Minibinder design against a TOBE domain-containing protein

The target is a TOBE domain-containing protein from Alloacidobacterium dinghuense.

Target sequence: MKISARNVLGGTVKNVTKGAVNAEVTLALQGGETVVSIITNHSVDSLGLHEGSAAHAIIKASEVMVGKNVENAKLSARNVLSGEVARLEPGAVNSEVEIKLAGGTPIVASITKASVRALDLQLGNKVSAIIKASHVLLGV

Starting binder sequence: SDPSNFSPAERAEYRRAFRRARASGGFGLSESLLRASDAELDRRVDEILDNTSRSTLEYILARLQQ

All structures here are computed, and every gain, loss or preservation of binding is a prediction rather than a measurement.

Variant 1. The L33M variant shows essentially unchanged predicted binding. In helix 2 of the binder, L33 only grazes target Q122, and methionine makes no lasting contact with the target. One hydrophobic side chain replaces another with little at stake, and the starting design remains the current lead.

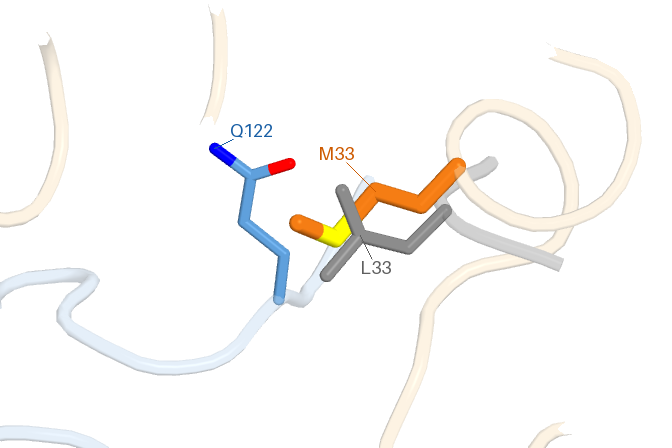
L33M beside target Q122, with the old side chain in gray, the new one in orange and target residues in blue. Dashes in these pictures mark polar contacts in a single prediction; only those that persist from model to model count as bonds in the text.

Variant 2. With G28S, the binder likely ranks alongside the current lead. G28 lies in the binder loop before helix 2 and forms a backbone-to-backbone hydrogen bond with L88, on a target strand. Serine keeps that bond, which needs no particular side chain, and its small size appears to fit. The mutation is not kept.

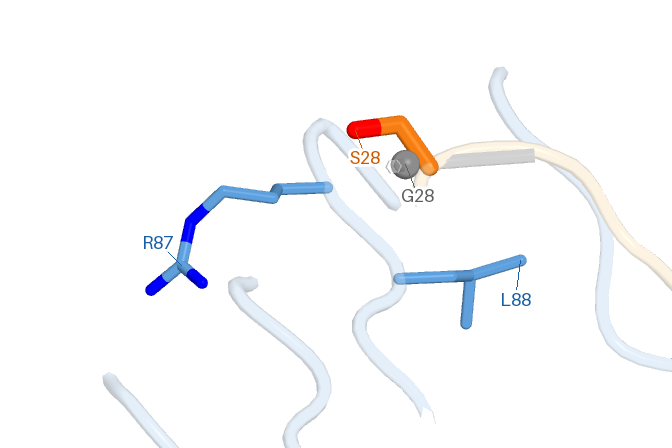
G28S with target R87 and L88.

Variant 3. R44E is predicted to leave binding about as it is. From binder helix 3, R44 hydrogen bonds to Q122 in a target loop, whereas glutamate finds no steady partner. Losing the bond and reversing the charge cost little, suggesting that this contact is peripheral. The current lead keeps R44.

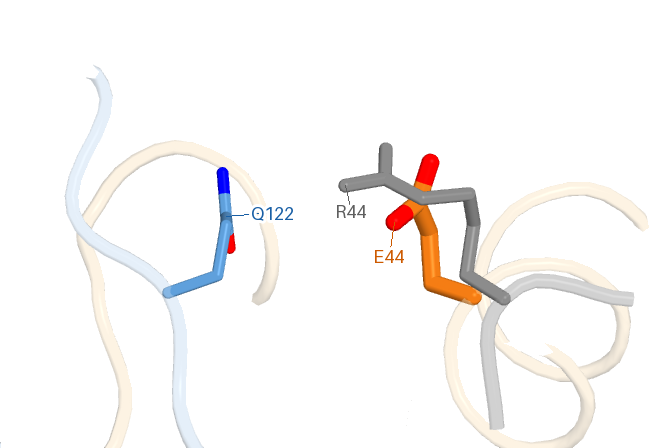
R44E with target Q122.

Variant 4. The F18K variant shows sharply reduced predicted binding. F18, in binder helix 1, rests against target L123, and with lysine there the complex has no reliable pose. A charged side chain is a poor substitute for an aromatic ring beside a leucine, and it may also disturb the binder's own hydrophobic packing. F18 stays.

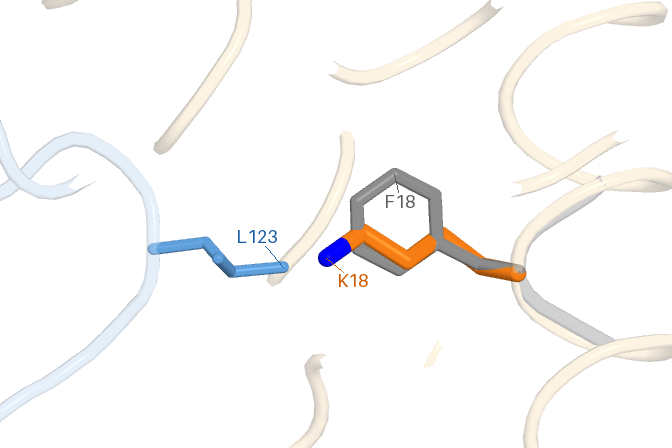
F18K near target L123, with the variant laid onto the earlier design's pose.

Variant 5. With R20Q, S30G and E47K, the binder likely ranks above the current lead. Binder positions 20 (helix 1) and 47 (helix 3) have no steady target contact before or after. In the binder loop, S30 only brushes target L88, L121 and Q122, while G30 makes a backbone-to-backbone hydrogen bond with L88. Elsewhere, the backbone of binder G28 gains a hydrogen bond to target E89, and binder T56 gains one to target K100. Binder E31 loses its salt bridge with target R117, and binder I60 loses contact with target L123. Glycine may let the loop settle against the target strand, but its share cannot be separated from that of the other two mutations. All three pass into the new lead.

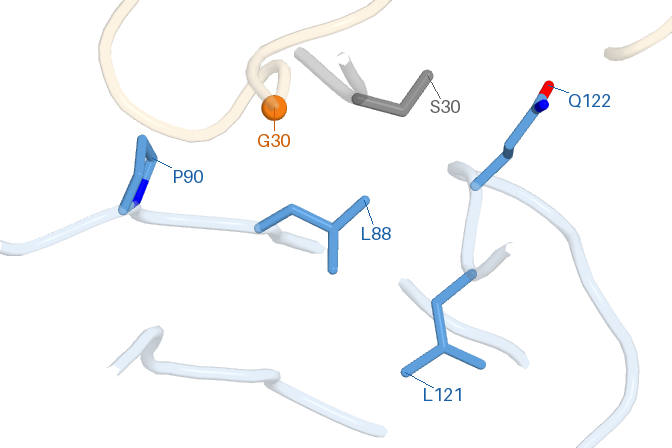
S30G with target L88, P90, L121 and Q122.

Variant 6. Together, T52S, I60N and R63W are predicted to weaken binding greatly. In the current lead, loop residue T52 lies against target G124. In binder helix 4, I60 covers target A86, and R63 forms a salt bridge with target E98 despite sitting near the like charge of target R87. The variant cannot be placed on the target with confidence. Removing a methyl group, making a hydrophobic contact polar and giving up a salt bridge could each contribute. None of the three is kept.

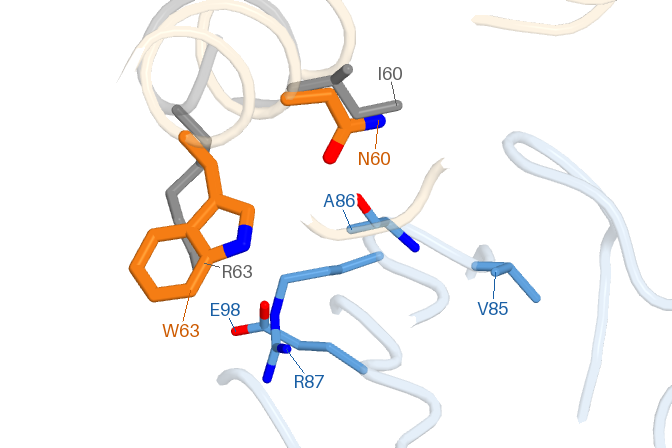
I60N and R63W with target V85, A86, R87 and E98, the variant laid onto the earlier design's pose.

Variant 7. The variant carrying L29F, E31Y and N51K shows much lower predicted binding. In the current lead, loop residue L29 hydrogen bonds to target L88, backbone to backbone. Binder E31, in helix 2, touches target P90 and forms a salt bridge with target K113, while binder N51, in helix 3, only skims target E84, G124 and K126. No dependable pose emerges for the variant. Tyrosine cannot form the salt bridge, phenylalanine may crowd the loop, and lysine could be repelled by target K126, but these effects are not separable. The current lead stands.

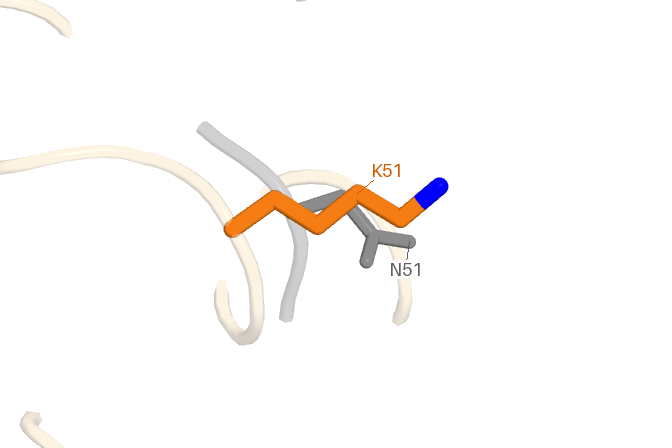
N51K, with no target residue close enough to be drawn.

Variant 8. With G30A, R44T and T56S, the binder likely ranks far below the current lead. Before the mutations, binder G30 bonds to the backbone of target L88, and binder R44 to target Q122. T56, in binder helix 4, both hydrogen bonds to and leans against target E84 and K100. Afterwards the binding mode is uncertain. Since R44E was tolerated earlier, the methyl group added at 30 or the one removed at 56 looks more suspect, although threonine at 44 is not cleared. The set is dropped.

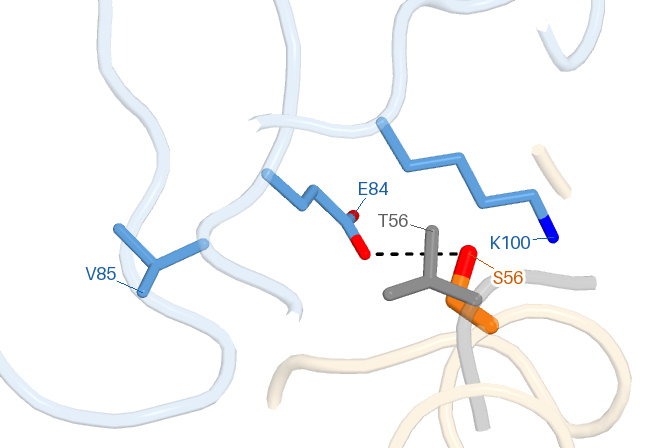
T56S with target E84, V85 and K100.

Variant 9. G30M with R44T is predicted to weaken binding severely. The same binder contacts with target L88 and Q122 are at stake, and again no trustworthy pose results, this time with T56 intact. A long side chain at 30 may keep the loop from approaching the target strand. However, this variant and the last share R44T, which could instead be responsible, perhaps because threonine suits a helix poorly. Neither mutation is kept.

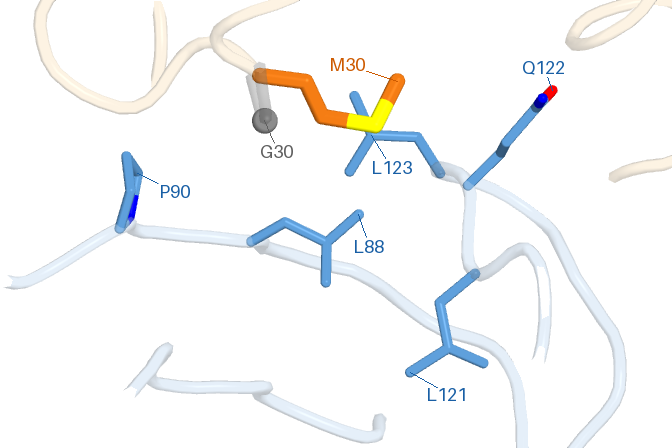
G30M with target L88, P90, L121, Q122 and L123.

Variant 10. The variant carrying L29M, G30S and S55A shows greatly reduced predicted binding. In the current lead, L29 and G30 both bond to the backbone of target L88, and S55, in helix 4, hydrogen bonds to target K100. The variant has no convincing placement. Alanine lacks the hydroxyl for the K100 bond, and the other two mutations may reshape the loop. The starting design had serine at 30 and still engaged the target, so that residue alone is an incomplete explanation. The current lead is unchanged.

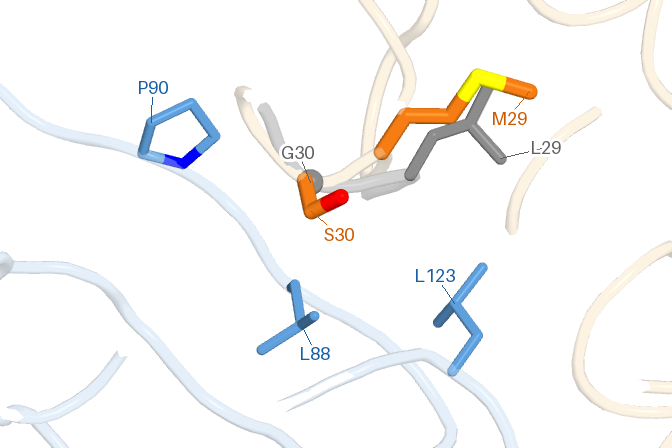
L29M and G30S with target L88, P90 and L123.

Variant 11. With Y59W and R63P, the binder likely ranks below the current lead. Y59, in binder helix 4, lies across target A86, E98 and K100 and hydrogen bonds to E98, which also forms the salt bridge with binder R63. The variant's pose is unresolved. Tryptophan is bulkier and lacks the tyrosine hydroxyl, while proline removes the charge and tends to break helices, so both interactions with E98 are probably compromised. Both mutations are discarded.

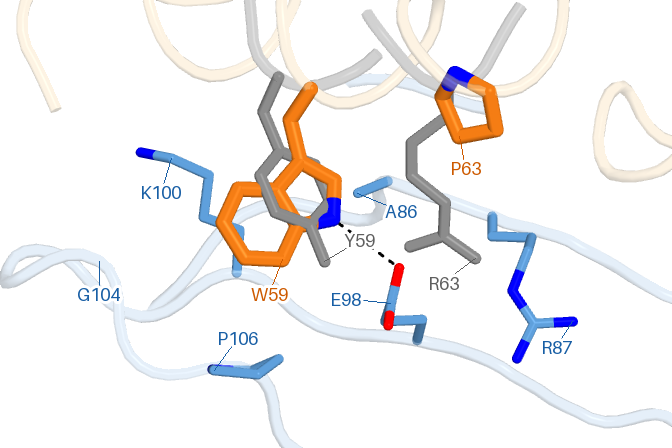
Y59W and R63P with target A86, R87, E98, K100, G104 and P106.

Variant 12. I48M is predicted to strengthen binding. In binder helix 3, both isoleucine and methionine sit against target L123. With the mutation, binder T52 gains a hydrogen bond to the backbone of target G124 and binder R63 settles against target R87, while binder T56 loses its hydrogen bond to target K100. The flexible, unbranched methionine may fit around L123 more easily and let its neighbors adjust. This variant becomes the current lead.

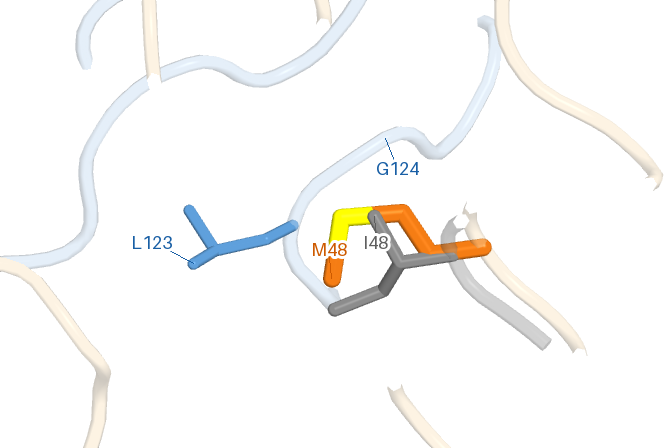
I48M with target L123 and G124.

Variant 13. The Y59D variant shows a large drop in predicted binding. Aspartate touches target K100 and forms a salt bridge with it, but gives up the tyrosine's contacts with target A86 and E98, including the hydrogen bond. The backbone of binder S55 gains a hydrogen bond to K100, and binder I60 regains contact with target L123, yet these do not compensate. The broad ring seems to matter more than a new ion pair, and a carboxylate near E98 may add repulsion. Y59 stays.

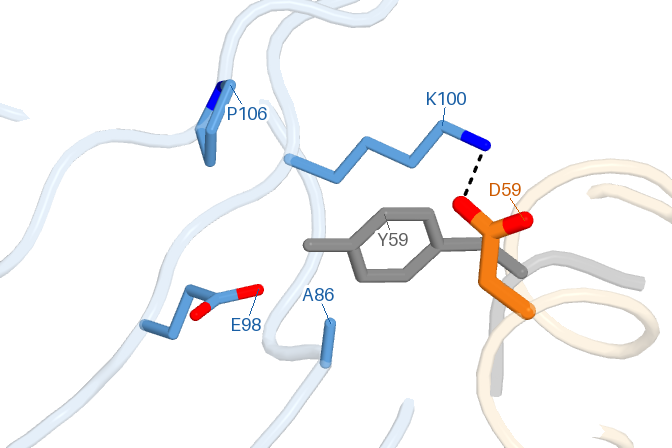
Y59D with target A86, E98, K100 and P106.

Variant 14. With L29N, the binder likely ranks far below the current lead. In this lead, L29 has only slight contact with target L88 and L123, and asparagine merely brushes target P90. The larger changes lie elsewhere: binder G28 loses its hydrogen bonds to target L88 and E89, and binder F18 leaves target L123, although binder I60 now reaches it. Leucine probably holds the loop in shape through hydrophobic packing that a polar side chain cannot supply. L29 is retained.

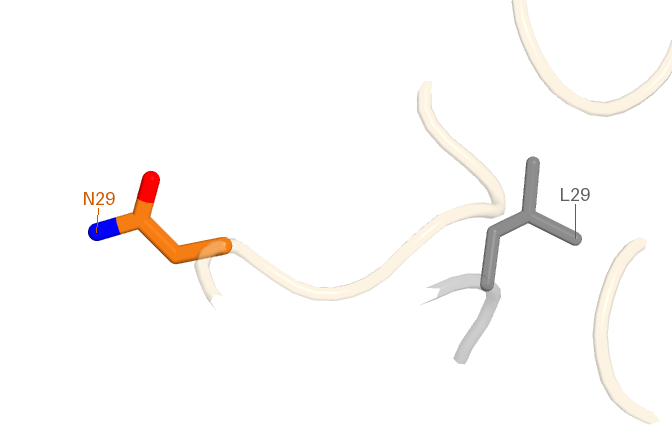
L29N, with the old binder laid onto the new pose and no target residue close enough to be drawn.

Variant 15. T56A is predicted to weaken binding substantially. Binder T56 hydrogen bonds to target E84 and nestles against both E84 and K100, whereas alanine keeps only the packing with E84. Binder S55 also loses its hydrogen bond to K100, and binder F18 and R63 lose contact with target L123 and R87, respectively. Threonine's hydroxyl and branched shape appear to help seat helix 4. The current lead keeps T56.

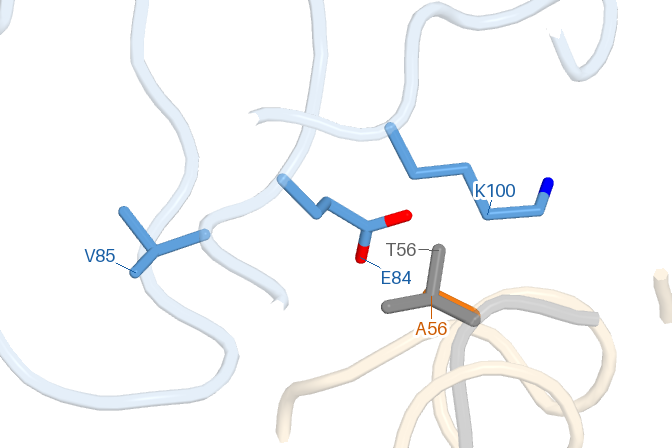
T56A with target E84, V85 and K100.

Variant 16. The variant carrying F27Y and L33M shows improved predicted binding. At binder loop position 27, either ring only grazes target E89, so the contacts reveal no role for the added hydroxyl. Binder M33 rests firmly against target L123, which L33 hardly reached. L33M was neutral in the starting design, so its new contact may depend on the mutations adopted since, or on F27Y, and neither mutation can take sole credit. Both are kept.

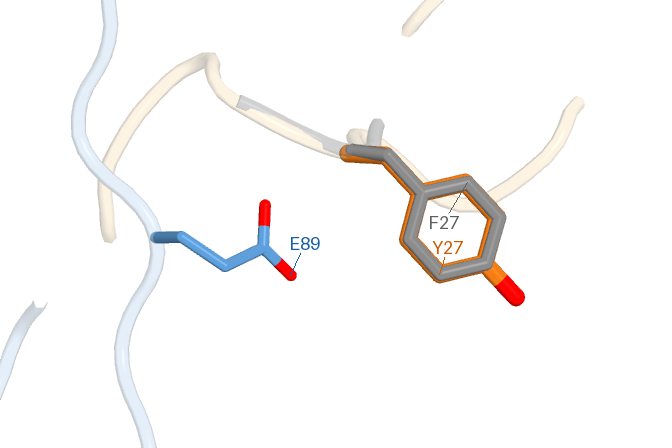
F27Y with target E89.

This last variant is the best design overall. It carries R20Q, F27Y, S30G, L33M, E47K and I48M, and is predicted to bind far better than the starting design, with a confidently modelled interface.

Final binder sequence: SDPSNFSPAERAEYRRAFRQARASGGYGLGESMLRASDAELDRRVDKMLDNTSRSTLEYILARLQQ

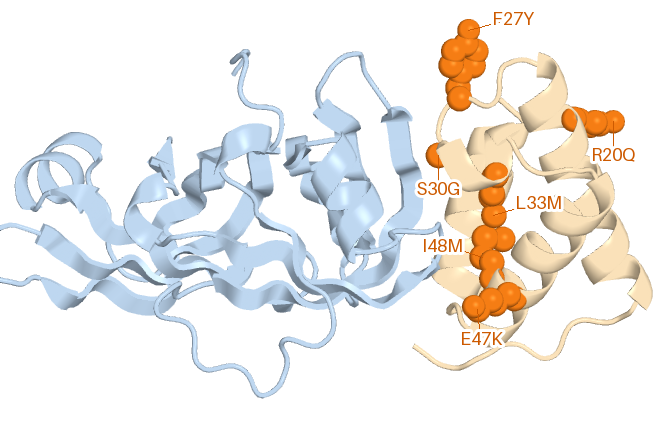
The whole final complex, with the target in pale blue, the binder in pale orange and the side chains that differ from the start as orange spheres.

For this target, the predictions favor hydrophobic side chains around target L123, supplied by binder F18, M48 and M33. They also favor a loop that pairs its backbone with target L88, with a small residue at binder position 28, leucine at 29 to support it, and probably glycine at 30.

Along target E84, A86, E98 and K100, the predictions favor side chains that both pack and hydrogen bond, above all binder T56 and Y59. Binder S53 and S55 add hydrogen bonds to target E84 and K100, binder I60 covers target A86, and binder E31 and R63 pair with target K113 and E98, though none of these five was changed alone. The bond from binder R44 to target Q122 appears dispensable.

The clearest things to avoid, by these predictions, are a charge in place of the ring at binder position 18 or 59, a polar residue at 29, and the loss of threonine at 56. Larger residues at 30 and proline in helix 4 also warrant caution, though they appear only alongside other mutations.